# Mutating a minibinder against a type I restriction modification specificity protein

The binder covered a mostly helical surface of its target, a type I restriction modification DNA specificity domain-containing protein. This surface mixed aliphatic and aromatic side chains with charged ones and extended to the target's N-terminal loop. The 76-residue binder met it mainly through three helices.

Target sequence: MAEWIKCSLGDIAEVTMGQSPKSEFYNTDGEGLPFMQGNRTFGRLYPTFDTYTTKITKIAEAGDIIMSVRAPVGDLNITPVKMCLGRGLCGIKAKNGERDFLYYLLKYNISNLLNKESGTVFGSVNKKDINGLEVNIPDSVSIQRKISEILKKFDDKIELNEKINENLVA

Starting binder sequence: MIEEVIEKLSEKEVDEFIQYQFDIYQKLKKSGKKSIEVKFYDGSIRNISLDASTFDIYVFEDFLKYLEEKLKEENQ

Predicted structure:
């Protein structure tokens, strides 16, 4: 990208590393906040919640990106609700509010975080690893938004097509 | 400037790009293969071996190449 700015993810995003509350505070009765420790209940885009915690540690707000940071690293979803982040997750918020652009940027760059080509294997990543991810972005918010709108149109077309196919089979 | 190219893209051009990528996606799904060979807008040829959840990585990369080709056309 000749006209794009090279920066680190930490320059454009706020990363919140998860911290699991003690298991005595977990429940399945809906008390407190929805709680996830990893990618187990991730959907294609949005997770589902079967566990809650009455002890609040680290939080992602509704609309935040959530990313798995151990076993596996780099799965992405968007939480539809305020939730507690367990230690296998982090929350990622775009500093300029362009969440969808950040989501696609992360998807495009996540293989660099995984370090597959170097032969180094990480069982997990820390905040420094995530903040240090090198990216190229357009400086303009309006351009970021237009790019994400185009990619979102493609994802919406896939989502609709898959939903229709599931209904036909069922 | 890439930004100017993006701003000048018509709704029709966007829809055509999206439909082109969706046709490739459907070809992969219908083939039952784990990968297919595709030609990017810069002429490069790659195997893409993706399920539906990661196919948009290819789409994003090819969109950037599409913008670069559009920029070359404007500079002529």
């Amino acid at each position: 990208m000749a006209e794009w700015i090279k920066c680190s993810l930490g320059d454009i995003a706020e990363v919140t590393m998860g911290q699991s509350p003690k298991s005595e505070f977990y429940n399945t009765d809906g008390e407190g906040l929805p709680f996830m420790q990893g990618n187990r209940t991730f959907g294609r885009l949005y997770p589902t919640f079967d566990t809650y915690t009455t002890k609040i540690t680290k939080i992602a707000e509704a609309g935040d990106i959530i990313m798995s940071v151990r076993a596996p690293v780099g799965d992405l979803n968007i939480t539809p609700v305020k939730m507690c982040l367990g230690r296998g997750l982090c929350g990622i918020k775009a500093k300029n509010g362009e969440r969808d652009f950040l989501y696609y940027l992360l998807k495009y760059n996540i293989s660099n975080l995984l370090n597959k080509e170097s032969g180094t294997v990480f069982g997990s990543v820390n905040k420094k690893d995530i903040n240090g991810l090198e990216v190229n972005i357009p400086d303009s918010v309006s351009i970021q938004r237009k790019i994400s709108e185009i990619l979102k149109k493609f994802d919406d077309k896939i989502e609709l097509n898959e939903k229709i196919n599931e209904n036909l089979v069922a | 400037m890439i930004e100017e190219v993006i701003e000048k893209l018509s709704e029709k051009e966007v829809d055509e790009f999206i439909q082109y990528q969706f046709d490739i996606y459907q070809k992969l799904k219908k083939s039952g293969k784990k990968s297919i060979e595709v030609k990017f807008y810069d002429g490069s040829i790659r195997n893409i071996s993706l399920d539906a959840s990661t196919f948009d990585i290819y789409v994003f990369e090819d969109f950037l190449k599409y913008l670069e080709e559009k920029l070359k056309e404007e500079n002529q």

All structures, and every verdict on whether a mutation strengthened, weakened or maintained binding, came from computation rather than measurement. Each trial mutated the best design so far, called the reference, and was compared with it.

## 1. Position 53

S to N at position 53, in the binder's third helix, left predicted affinity essentially unchanged. Both small polar side chains only grazed target K107, and elsewhere binder L64 lost contact with target W4. The starting design remained the reference.

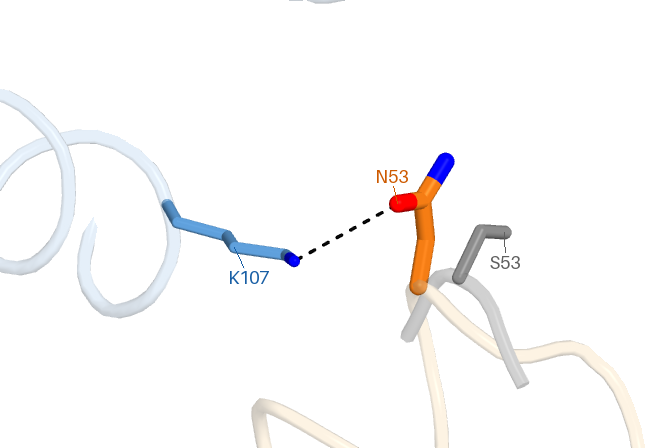
S to N at position 53 beside target K107, with the old side chain gray, the new one orange and target residues blue. Throughout, dashed lines are the polar contacts of just the one model drawn; some don't hold up in repeat predictions, and the text doesn't count them.

## 2. Positions 61 and 63

E to D at position 61 and F to L at position 63, both in the third helix, made the modelled interaction much stronger. The shorter acid kept its contact with target Y108 and added a hydrogen bond to it. Leucine retained the phenylalanine's contact with target I150 and also reached L151. Binder I6 and F17 gained contact with I150, and binder F60 with target Y104.

A better-placed carboxylate and closer nonpolar packing were both plausible causes, but their shares could not be separated. Both mutations entered the reference.

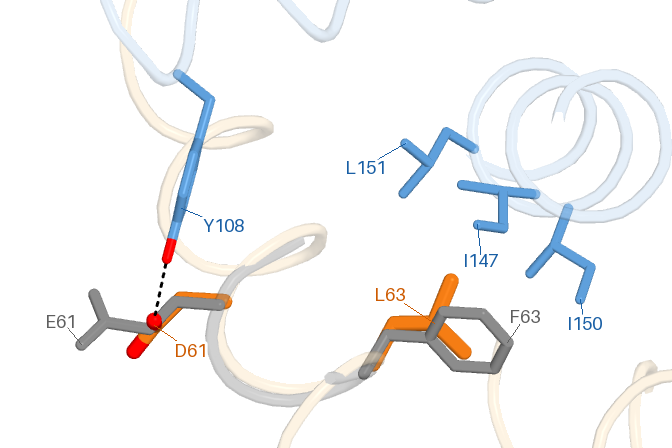
E to D at position 61 and F to L at position 63, with target Y108, I147, I150 and L151.

## 3. Positions 18 and 22

With I to F at position 18 and F to V at position 22, in the second helix, predicted affinity decreased sharply. I18 had rested against target K153 and F154, and F22 against K157, I158 and N161. The variant could not be placed reliably on the target, so its contacts were unknown. Crowding by the larger residue at 18 was one possible cause, and neither mutation was kept.

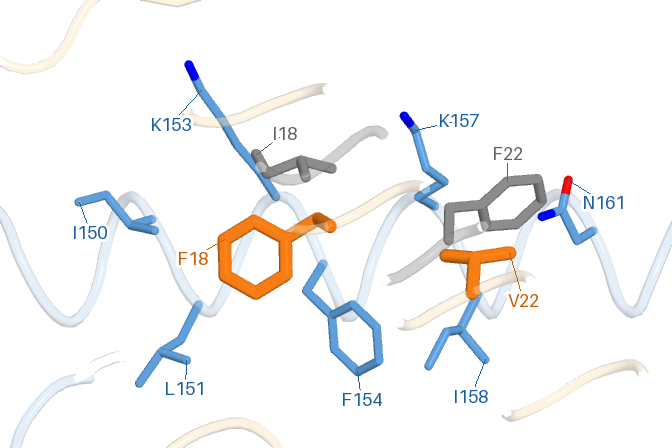
I to F at position 18 and F to V at position 22, with target K153, F154, K157, I158 and N161.

## 4. Position 3

Changing E to N at position 3, in the first helix, had no appreciable effect on predicted affinity. Asparagine preserved the contact with target I143 and formed hydrogen bonds to target E3 and W4. Elsewhere, binder D15 gained a salt bridge to target K153, while binder I6 lost target I150. The extra polar contacts brought no net benefit, and the reference stood.

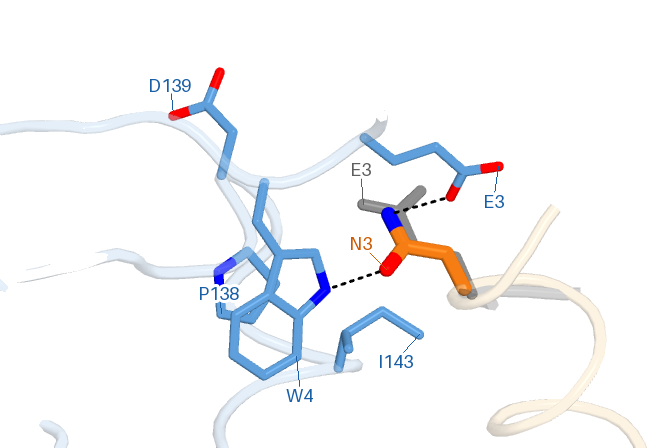
E to N at position 3, with target E3, W4 and I143.

## 5. Positions 22 and 61

F to Y at position 22 together with D to W at position 61 was expected to hurt binding badly. Tyrosine touched the same target residues as phenylalanine: K157, I158 and N161. Tryptophan still lay against target Y108 but lacked the aspartate's hydrogen bond. That loss, or the added bulk at 61, seemed the likelier cause, although neither mutation was tested alone. The pair was discarded.

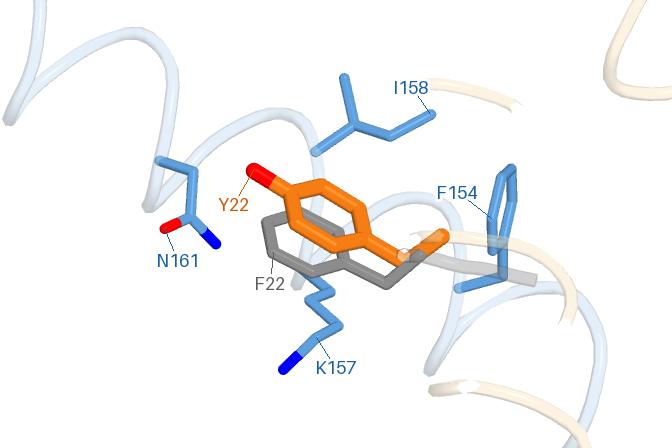
F to Y at position 22, with target F154, K157, I158 and N161.

## 6. Positions 53 and 57

Predicted affinity increased with S to N at position 53 and I to A at position 57, both in the third helix. S53 had by now formed a backbone hydrogen bond to target K107; N53 instead lay against K107 and hydrogen-bonded to the backbone of target G74. Alanine only brushed target K107 and Y108, where isoleucine had made firm contact.

Asparagine alone had been neutral in the starting design, so the smaller neighbor may have let the helix settle where the amide could find a partner. Both mutations were carried forward.

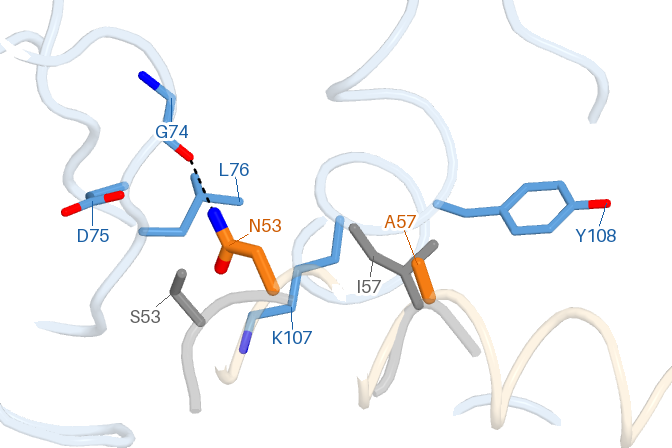
S to N at position 53 and I to A at position 57, with the old binder laid onto the new pose near target G74, K107 and Y108.

## 7. Positions 9 and 56

The modelled interaction became far weaker after L to N at position 9, in a loop, and D to Q at position 56, in the third helix. D56 had formed salt bridges with target R44 and K107, despite lying near the like-charged target D155. Glutamine hydrogen-bonded to K107 and D155 but could form no salt bridge.

L9 had only skimmed target I150, N9 made no lasting contact, and binder I6 lost target I147 and I150. Either the missing charge or looser packing near the first helix could have been responsible. The reference was retained.

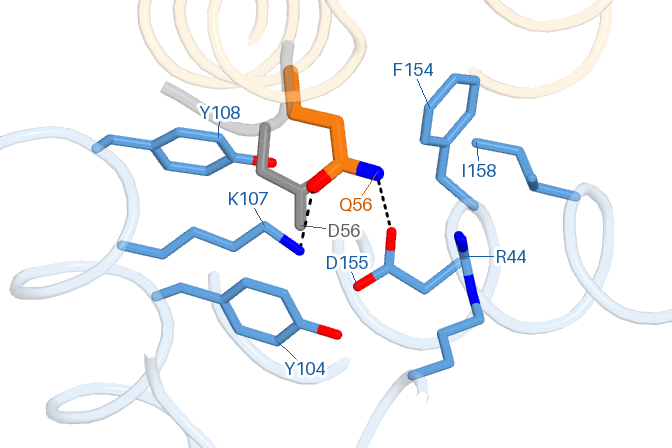
D to Q at position 56, with target R44, Y104, K107 and D155.

## 8. Position 62

D to K at position 62, in the third helix, was expected to help binding. Neither residue touched the target consistently, so direct contacts did not explain the gain. Elsewhere, binder F40 met target Y108, binder Y41 met target M1, and binder R46 hydrogen-bonded to the Y108 backbone. The salt bridge from binder K29 to target E162 was lost, as was the contact of binder N53 with target K107.

The charge reversal may have acted indirectly, through the binder's conformation or overall electrostatics. This variant became the reference.

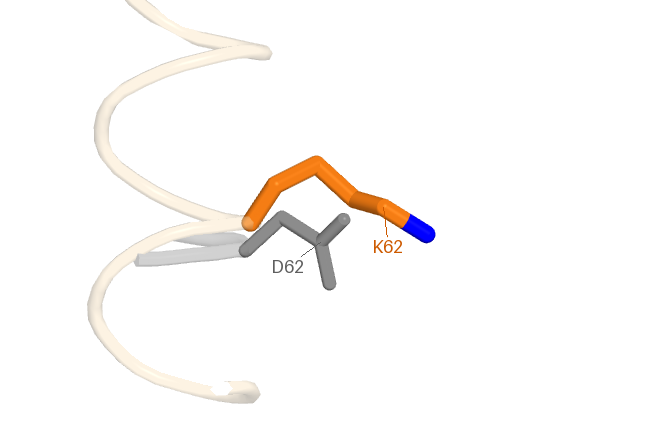
D to K at position 62, with no target residue close enough to be drawn.

## 9. Position 3

E to L at position 3 left the modelled interaction about as strong as before. Glutamate had touched target I143 and hydrogen-bonded to target W4 while sitting near the like-charged target E3. Leucine gave up the bond and the charge, and nestled among target A2, E3, W4, P138 and I143. Binder Y41 and L64 lost target M1. Acidic, neutral polar and nonpolar residues all appeared acceptable here, and glutamate stayed.

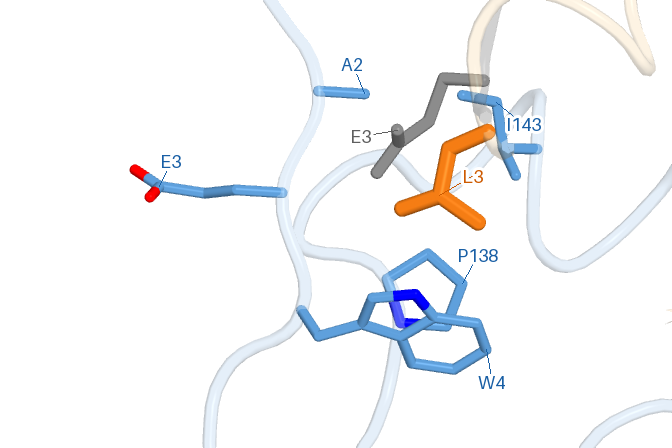
E to L at position 3, with target A2, E3, W4, P138 and I143.

## 10. Position 22

Predicted affinity held steady with F to N at position 22. Asparagine kept contact with target K157 but not I158 or N161, while binder K29 regained its salt bridge to target E162. The ring therefore appeared dispensable, which suggested, without proving, that positions 18 and 61 had driven the losses in trials 3 and 5. The reference was unchanged.

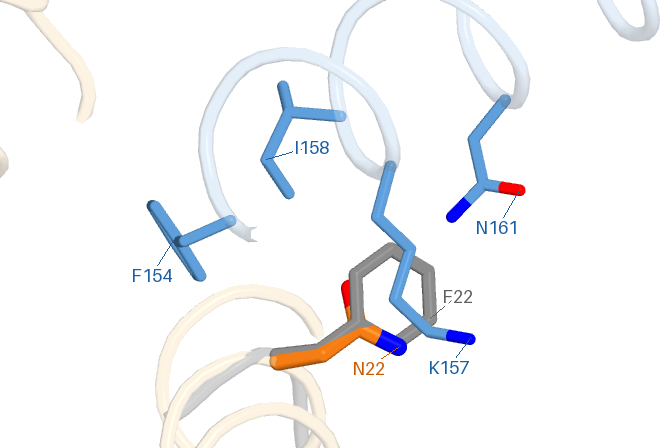
F to N at position 22, with target F154, K157, I158 and N161.

## 11. Positions 59 and 63

V to Y at position 59 and L to A at position 63, both in the third helix, caused a large decrease in predicted affinity. Valine had fitted against target L151 and F154, whereas tyrosine touched F154 and I158. Alanine made only marginal contact with target I150 and L151, and binder I6 lost target I147 and I150.

Small gains elsewhere, such as binder F60 reaching target F101, did not compensate. An oversized residue, an underfilled site or both probably spoiled the nonpolar fit, and the variant was dropped.

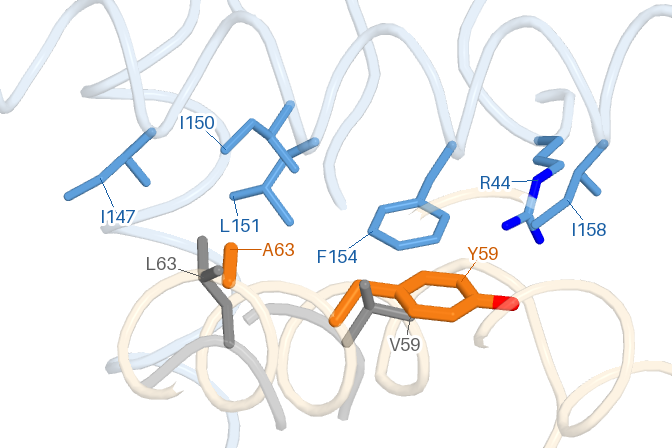
V to Y at position 59 and L to A at position 63, with target I150, L151, F154 and I158.

## 12. Position 63

On its own, L to N at position 63 made the modelled interaction much weaker. Leucine had lain against target I150, and no dependable binding arrangement emerged with asparagine. Because the two are similar in size, the likely problem was a polar amide in nonpolar surroundings, where it would shed water without finding hydrogen-bond partners. Leucine was retained.

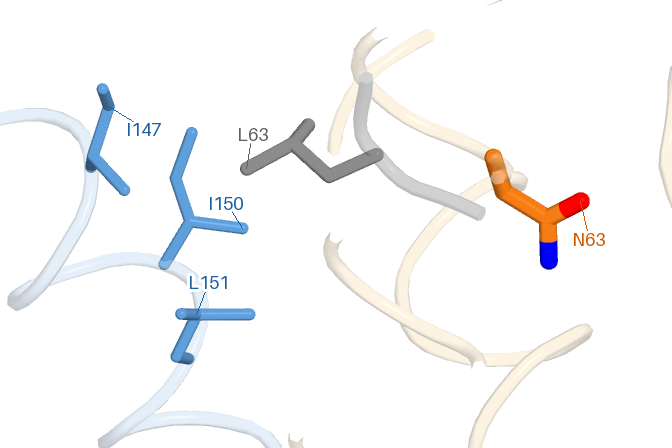
L to N at position 63, with the variant laid onto the earlier design's pose beside target I147, I150 and L151.

## 13. Positions 42 and 64

Combining D to T at position 42, in a loop, with L to F at position 64, in the third helix, was expected to hurt binding substantially. Threonine made fuller contact with target Y108 than aspartate had. Phenylalanine kept the leucine's contacts with target W4 and Y108 but lost M1.

Binder R46 gained contacts with target K107 and S111, and binder N53 hydrogen-bonded to the backbone of target R44 as binder A52 lost its side-chain contact there. These shifts did not clearly account for so large a decline. Neither mutation was adopted.

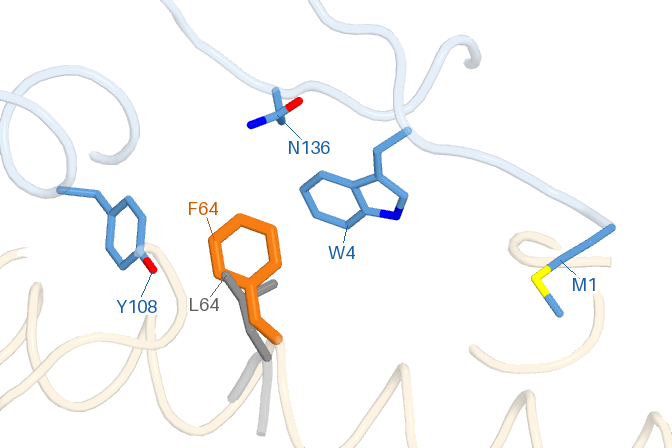
L to F at position 64, with target M1, W4 and Y108.

## 14. Position 60

F to L at position 60, in the third helix, made little difference to predicted affinity. Phenylalanine had spanned target Y104, Y108, I147 and L151, while leucine reached only Y108 and L151. The salt bridge between binder K29 and target E162 also returned. A smaller nonpolar side chain apparently sufficed, but the reference kept phenylalanine.

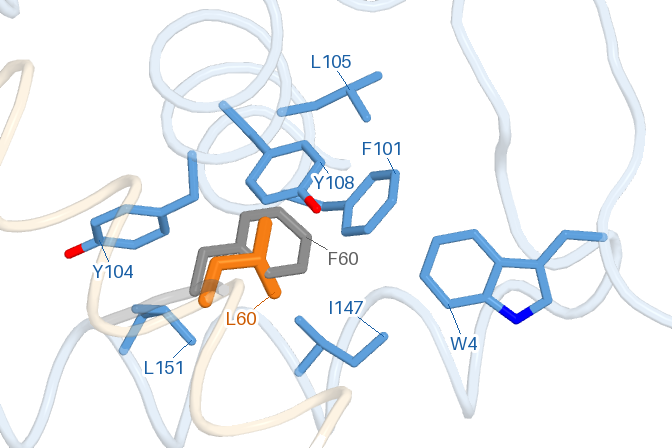
F to L at position 60, with target Y104, Y108, I147 and L151.

## 15. Position 46

After R to L at position 46, in the binder's second strand, predicted affinity decreased. Arginine had hydrogen-bonded to the backbone of target Y108, which a leucine side chain cannot do; leucine touched target S111 instead. Binder I18 gained contact with target K157 and the K29 salt bridge reappeared, but these apparently did not offset the lost bond. Arginine was kept.

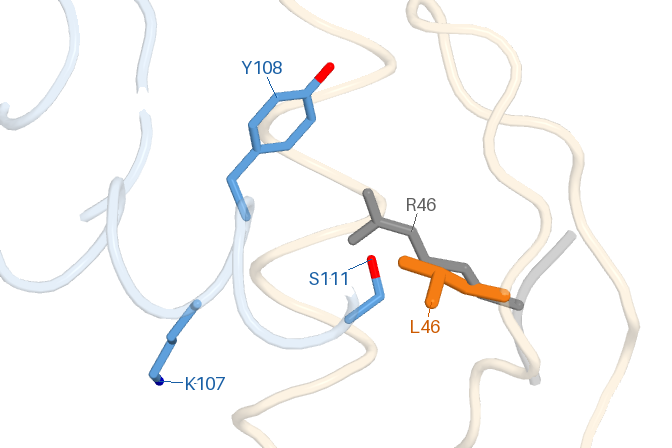
R to L at position 46, with target K107, Y108 and S111.

## The final design

The best design was the reference from trial 8. It carried S to N at position 53, I to A at 57, E to D at 61, D to K at 62 and F to L at 63. Its interface was modelled with confidence, and its predicted affinity was far above that of the starting design.

Final binder sequence: MIEEVIEKLSEKEVDEFIQYQFDIYQKLKKSGKKSIEVKFYDGSIRNISLDANTFDAYVFDKLLKYLEEKLKEENQ

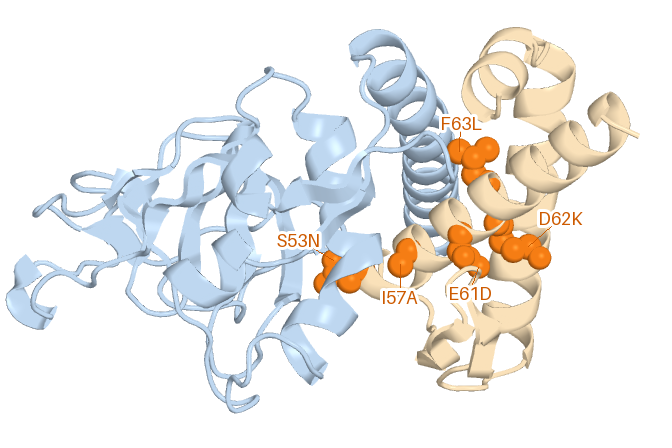
The whole final complex, with the target pale blue, the binder pale orange and the side chains that differ from the start as orange spheres.

## What the target wants from a binder

The predictions favored well-fitted nonpolar side chains over target I147, I150, L151 and F154, supplied by binder I6, I18, V59, F60 and L63. Leucine at 63 had the clearest support, and either phenylalanine or leucine served at 60. Around target K107 and Y108, they favored an acid at 56, a short acid at 61, arginine at 46, and asparagine at 53 paired with alanine at 57. Lysine was preferred to aspartate at 62, away from the target, while positions 3 and 22 tolerated quite different side chains.

The predictions argued against a polar residue at 63 and against losing the hydrogen bond from 46. Larger aromatics at 18, 59, 61 and 64, alanine at 63 and a neutral residue at 56 were also disfavored, though each was tested only alongside another mutation.